# Interface chemistry of a nanobody against enamine/imine deaminase

The target is an enamine/imine deaminase, or possibly one domain of it. The site examined here combines a helical face with neighbouring strands and loops.

Target sequence: MSSELKKLGGSKRFSAIAIHNDVVHLAGQVSQLVEGDITEQSKDVFAKVDSLLAEAGTTRENVFSVQIWLADMREYDEMNKVWDAWVADLNAAPTRVCVEARMAKPHYKIEVLVLAAL

Starting nanobody (VHH): QVQLQESGGGLVQAGGSLRLSCAASGSISFAATMGWYRQAPGKQRELLASIFGTTNPRYADSVKDRFTISRDNAKNTVYLQINSLKPEDTAVYYCNSDDGGYYDDDDNYWGQGTQVTVSS

In silico complex, binder last:
Amino acid sequence: MSSELKKLGGSKRFSAIAIHNDVVHLAGQVSQLVEGDITEQSKDVFAKVDSLLAEAGTTRENVFSVQIWLADMREYDEMNKVWDAWVADLNAAPTRVCVEARMAKPHYKIEVLVLAAL
Amino acid sequence: QVQLQESGGGLVQAGGSLRLSCAASGSISFAATMGWYRQAPGKQRELLASIFGTTNPRYADSVKDRFTISRDNAKNTVYLQINSLKPEDTAVYYCNSDDGGYYDDDDNYWGQGTQVTVSS
Repeated sequence: MSSELKKLGGSKRFSAIAIHNDVVHLAGQVSQLVEGDITEQSKDVFAKVDSLLAEAGTTRENVFSVQIWLADMREYDEMNKVWDAWVADLNAAPTRVCVEARMAKPHYKIEVLVLAAL
Repeated sequence: QVQLQESGGGLVQAGGSLRLSCAASGSISFAATMGWYRQAPGKQRELLASIFGTTNPRYADSVKDRFTISRDNAKNTVYLQINSLKPEDTAVYYCNSDDGGYYDDDDNYWGQGTQVTVSS
């Protein structure tokens, strides 16, 4: 077990990835889309998560915790259609919480925070 | 600090193609979203394409069948292939790097632009 702390892909304010004790921590992910419904933004966010997991040296199979913020909980069922597809091939889905929050920019409909095993 | 420099613009006949390049003066973060924008005289700057990583491109509907963004992290370079050019594509094309932060003031970089002129 490695106790080394790694921080990767940093901006001045935060890192995109941190790895400690074989746990991968991703920064919160929002969509690249300025315009896009909850389905389009959710697909984009989970694609970004997959790219960051690969950069960290792990995969979707090793995700064990996901926190989801929605701008509008009335869109929960539509977001879940994308989520269900994203976890469909996993042996078991990760733990999850989904709540409503006002995010940093008004066009963000979803933000996702992911923890994975290395 | 990252500085971005666009190249590959020029004068081209309608129906032609150009490949725009955006070279960075330092390592571009793998977590940065790279984008191409354009601005025609009297118009607002518009987003044409963006890419996160090397495999997650997004396109404006107006260009999705004609433009292709790609990114080579080893060369610190982002490309925009622009095909089937029309006179209305005439504009200054800008490269952008956005590190995706909630507070993007210090991590949002722009090039100086490259002129694309499409003659009929």

All structures and binding effects described here are computed, not measured. Numbering runs sequentially along each chain and follows no antibody scheme. Target residues are always identified as such; all others belong to the binder.

Initially, F30 of CDR1 lies against target L8, G9, I17, L52 and E55, while T33 and S50 meet target Q32. In CDR2, F52, N56 and R58 line the helical face, and in CDR3, Y102 hydrogen-bonds to target E111. Each step is compared with the baseline, the best design up to that point.

## CDR3, CDR1 and the target's N-terminal segment

With D106E applied in CDR3, predicted binding is maintained. The aspartate has no stable partner, whereas the longer glutamate reaches target R13. This salt bridge brings no evident benefit, and D106 stays.

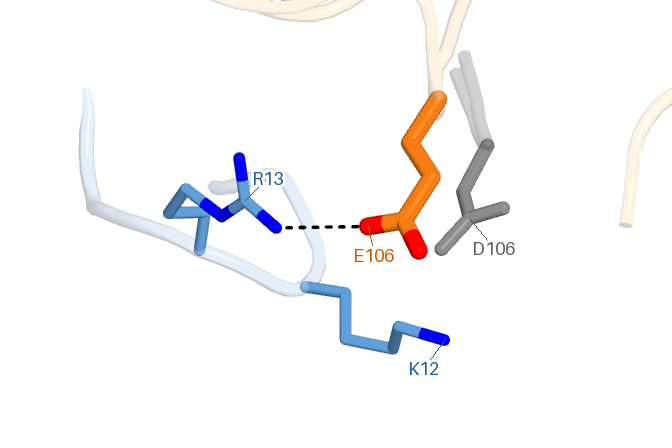
D106E beside target K12 and R13, with the old side chain gray, the new one orange and target residues blue. The close-ups each come from a single predicted structure, whose polar contacts are dashed; the discussion ignores those that don't recur across predictions.

With F30N, modelled binding weakens sharply. The phenyl ring covers a largely nonpolar patch around target L8, I17 and L52, for which a small polar amide is probably a poor match. The variant cannot be placed reliably on the target.

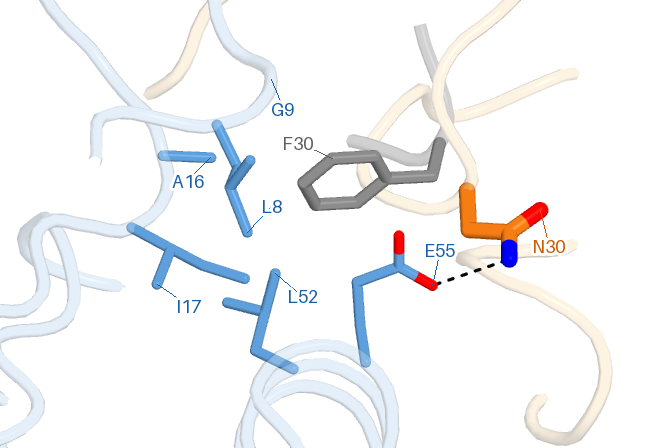
F30N with target L8, G9, A16, I17, L52 and E55.

Given S29K in CDR1, expected binding drops. Serine only grazes target G9, while lysine rests against target G9 and G10 and hydrogen-bonds to the latter's backbone. However, S50 loses its hydrogen bond to target Q32, which may outweigh the local gain.

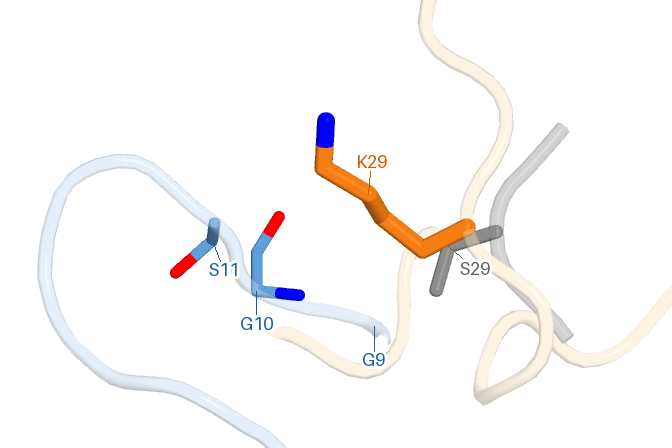
S29K beside target G9, G10 and S11.

## CDR2 and the loop around target Q32

Predicted affinity after R58I is improved. Arginine contacts target L33 and forms a salt bridge with target D44; isoleucine gives up that bridge and lies against target Q32 and L33. A compact nonpolar side chain seems to suit this loop better than a long, flexible, charged one. R58I enters the baseline.

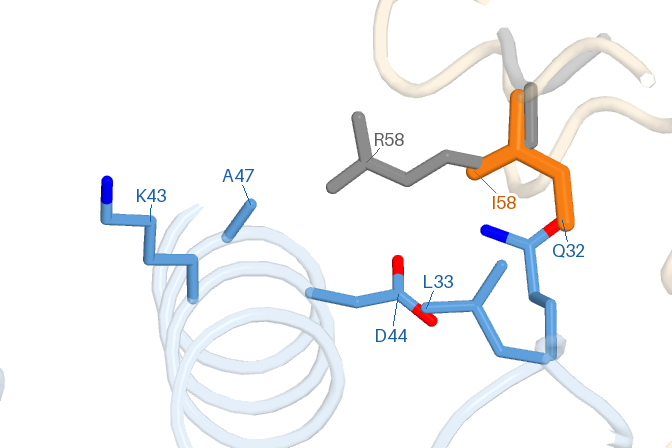
R58I with target Q32, L33, K43, D44 and A47.

In the I51L variant, computed recognition of the target is about the same. A glancing contact with target Q32 becomes a backbone hydrogen bond, while S50 gains contact with target Q32 and I58 with target D44. These additions yield no clear advantage, so the substitution is not kept.

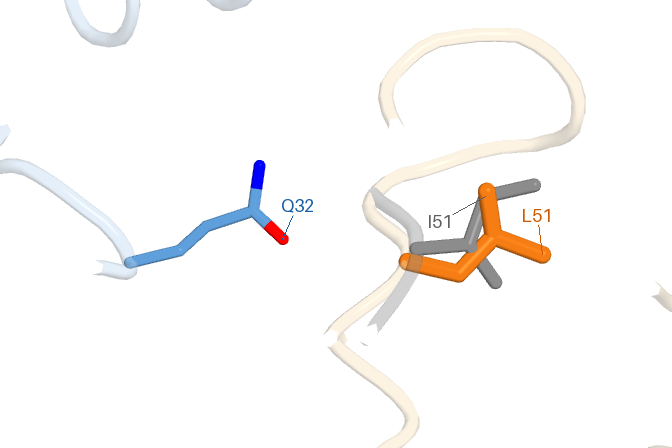
I51L beside target Q32.

## CDR3 and the surface around target E111

With Y102G and Y103K applied together, binding is predicted to be enhanced. Beforehand, both tyrosines contact target A104, and Y102 also meets target F14 and hydrogen-bonds to target E111. Afterwards, the G102 backbone hydrogen-bonds to target Y108. K103 lies along target V30 and A104, bonds to the backbone of target G28 and forms a salt bridge with target E111. Elsewhere, S50 settles against target Q32.

Lysine's hydrocarbon stem and charged tip plausibly suit this mixed surface, and glycine may make room for it, but their contributions are not separated here. Both are carried forward.

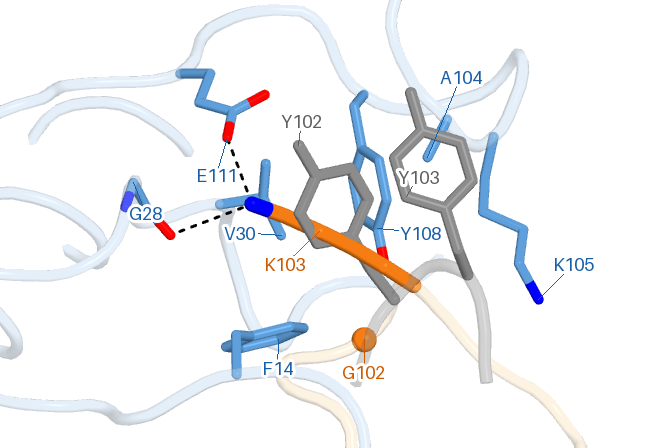
Y102G and Y103K with target F14, G28, V30, A104, Y108 and E111.

## The nonpolar patch and the helical face

With F30H, predicted binding weakens greatly. Histidine hydrogen-bonds to target E55 but abandons target L8, G9, I17 and L52, and the I51 backbone loses its bond to target Q32. A polar ring apparently cannot replace a hydrophobic one here.

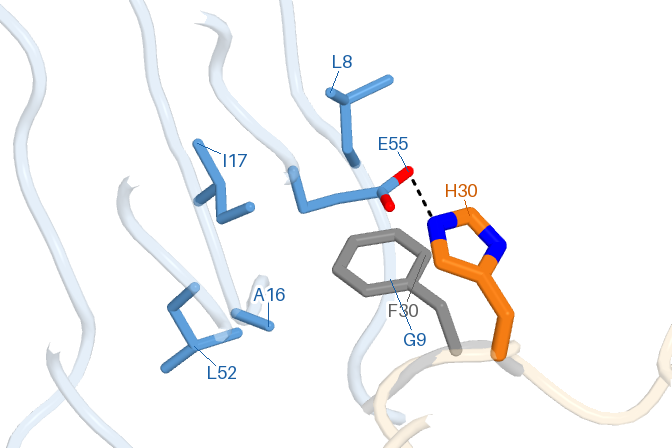
F30H with target L8, G9, A16, I17, L52 and E55.

Given I51P in CDR2, computed binding drops steeply. In the baseline, the I51 backbone hydrogen-bonds to target Q32. Proline lacks an amide hydrogen and restricts the backbone, so it may distort this segment, although no dependable bound structure emerges to confirm that.

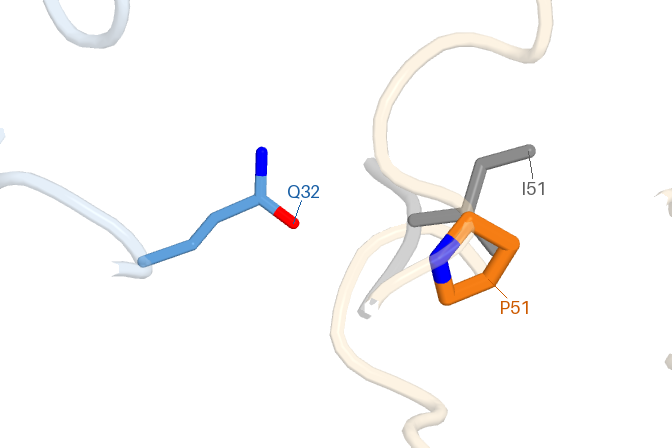
I51P near target Q32, with the variant laid onto the earlier design's pose.

In the F30L variant, modelled recognition is much poorer. Of the ring's partners, leucine retains only target G9, and S50 no longer rests against target Q32. Hydrophobicity alone therefore seems insufficient without phenylalanine's reach and flat shape.

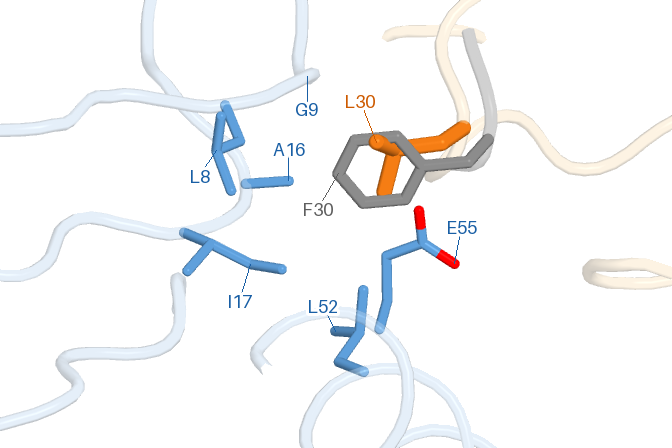
F30L with target L8, G9, A16, I17, L52 and E55.

Expected affinity after N56H in CDR2 is reduced. Asparagine hydrogen-bonds to target S51 and, through its backbone, to target Q32. Histidine keeps the contact with target A47 but bonds to target D44 instead, perhaps sacrificing a useful link between the target's loop and helix.

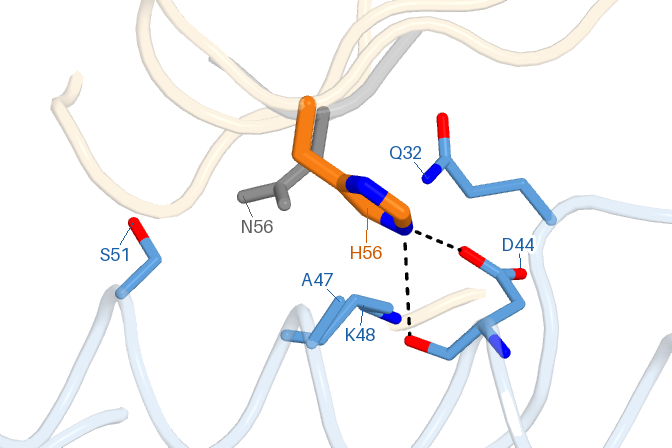
N56H with target Q32, D44, A47, K48 and S51.

## Central CDR3 and neighbouring CDR1

With G100S applied, modelled binding is essentially maintained. Glycine skims target F14, and serine does little more at target S11 and F14. New contacts from I58 to target D44 and from D99 to target S11 make no clear difference, and G100 stays.

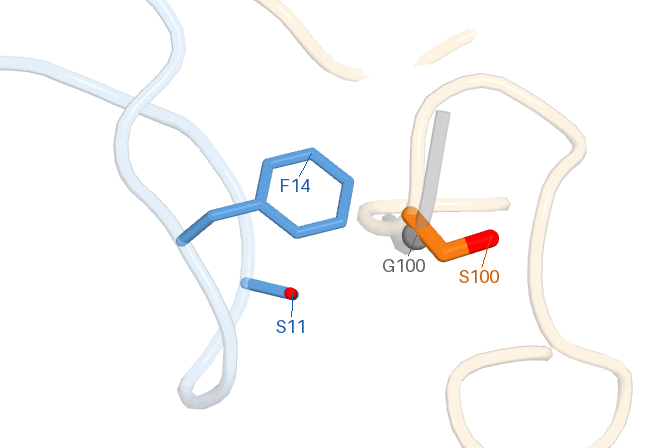
G100S beside target S11 and F14.

With K103S, predicted binding weakens. Serine loses the salt bridge to target E111, the hydrogen bond to target G28 and the close fit against target V30 and A104. This suggests that lysine's length and charge contribute in their own right.

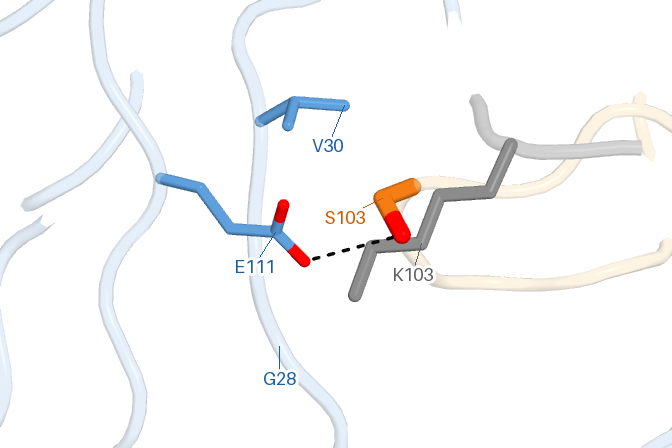
K103S with target G28, V30 and E111, the old binder laid onto the new pose.

Given F30V, computed binding drops. Valine retains only target E55 from the ring's patch. S29 gains a hydrogen bond to the backbone of target G10, but S50, I51 and F52 each lose an interaction with target Q32. The contacts do not clearly explain why valine costs less than leucine.

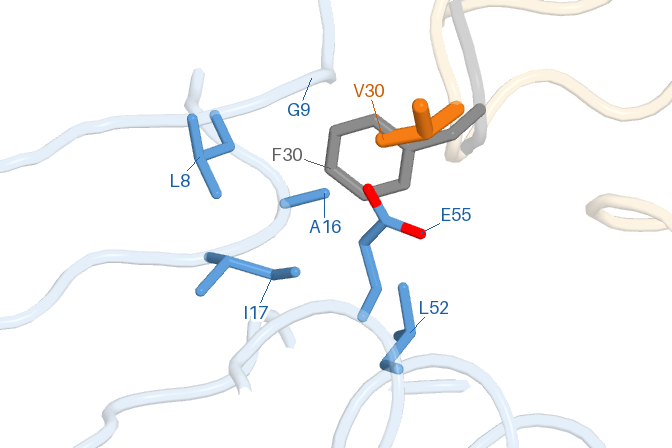
F30V with target L8, G9, A16, I17, L52 and E55.

In the G102Q variant, predicted recognition is far poorer. The backbone bond to target Y108 disappears, and glutamine merely brushes the surface. Neighbouring K103 also loses target G28, A104 and E111, so glycine's small size or flexibility probably helps to seat the lysine.

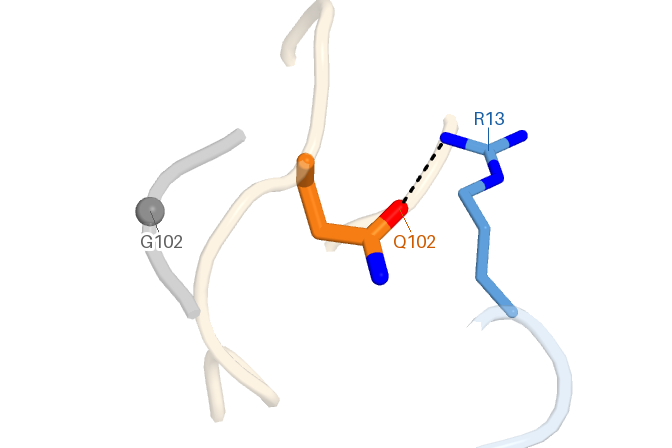
G102Q near target R13, with the old binder laid onto the new pose.

Modelled affinity after G100N and G101H together is reduced. Where the glycines hardly reach the target, both new side chains contact target F14, and H101 adds target A16. D106 gains a salt bridge to target R13 and D107 a hydrogen bond to target K12, but K103 no longer lies against target A104, nor D104 against target R13. Added bulk may shift the loop, though neither substitution can be blamed individually.

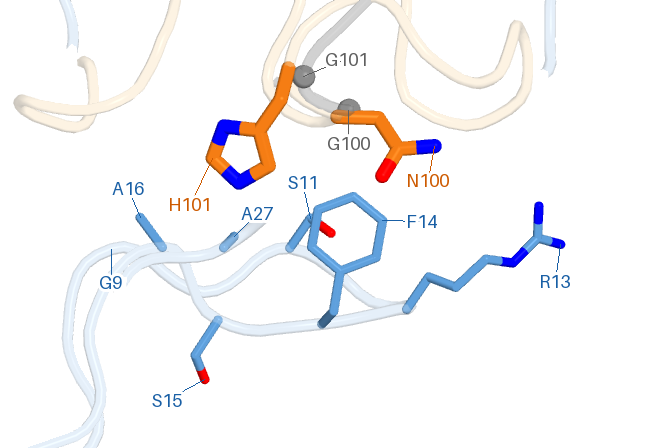
G100N and G101H with target S11, R13, F14, S15 and A16.

## CDR2 and the acidic stretch of CDR3

With F52L and D105A applied, binding is predicted to be greatly reduced. In the baseline, F52 lies against target Q32, K48, S51 and L52, and D105 forms a salt bridge with target K105. The variant has no trustworthy placement, and the cause could be the missing ring, the missing charge or both.

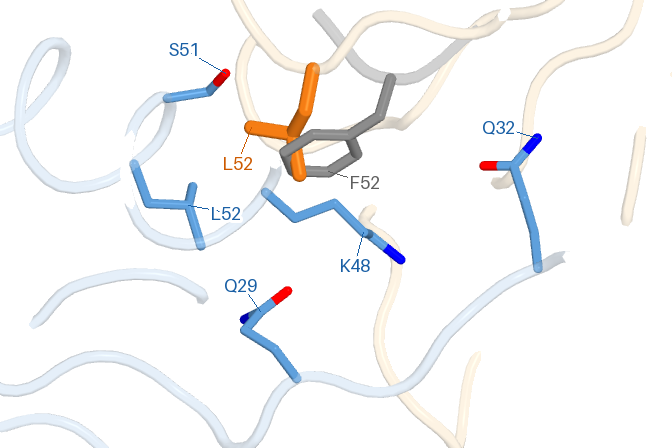
F52L with target Q29, Q32, K48, S51 and L52.

With D106E on the present baseline, computed binding holds steady. Glutamate turns a marginal contact with target R13 into a salt bridge, and F30 gains target A16. As before, the extra reach offers no evident advantage, and aspartate is retained.

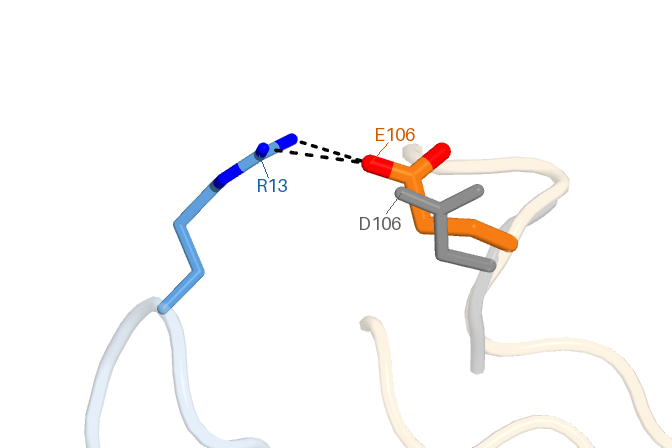
D106E beside target R13.

Given I51A, predicted binding rises. Positions 51 and 52 lose their backbone bonds to target Q32, S50 eases away from that residue, and F52 leaves target S51. In exchange, T54 hydrogen-bonds to target S51 through both backbone and side chain, and T55 bonds to target Q32. Alanine itself scarcely meets the target, so it probably acts by letting CDR2 settle differently. I51A joins the baseline.

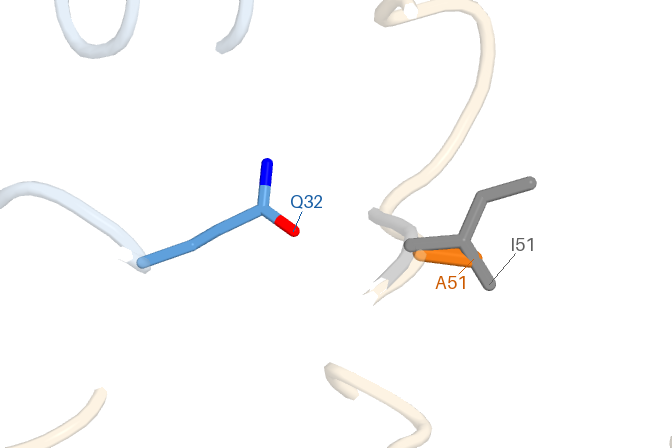
I51A beside target Q32.

In the D104I variant, modelled recognition is much poorer. Aspartate forms a salt bridge with target R13, whereas isoleucine contacts target A104. Although D106 moves against target R13, K103 loses target G28 and A104. The substitution thus appears both to remove a charge pair and to displace the lysine.

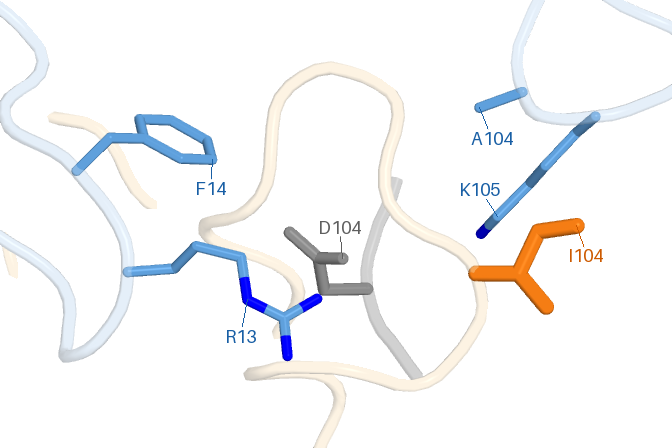
D104I with target R13, F14, A104 and K105.

## What the target asks of a binder

The best design carries I51A, R58I, Y102G and Y103K. It is predicted to bind far better than the starting nanobody, and its interface is modelled with confidence.

Final sequence: QVQLQESGGGLVQAGGSLRLSCAASGSISFAATMGWYRQAPGKQRELLASAFGTTNPIYADSVKDRFTISRDNAKNTVYLQINSLKPEDTAVYYCNSDDGGGKDDDDNYWGQGTQVTVSS

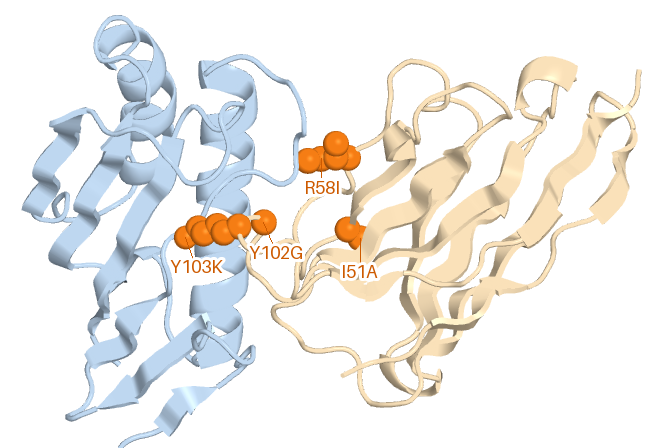
The final complex, with the target pale blue, the binder pale orange and side chains that differ from the start as orange spheres.

In CDR1, the predictions favor phenylalanine at position 30, spread over target L8, I17 and L52. Every polar or aliphatic replacement tried there fares worse, as does lysine at position 29.

In CDR2, they favor a small alanine at 51, asparagine over histidine at 56, and a nonpolar isoleucine at 58 against target Q32 and L33. T54 and T55 supply hydrogen bonds, while F52 covers the helix. Proline at 51 is best avoided, as is the paired loss of F52 and D105.

In CDR3, they favor glycine at 102 beside a lysine at 103 that reaches target E111, followed by aspartates facing target K12, R13 and K105, with the clearest support for D104. They disfavor bulk at 100 and 101 together, glutamine at 102, serine at 103 and isoleucine at 104. Across the site, extra contacts seem to be worth little when they disturb these anchors.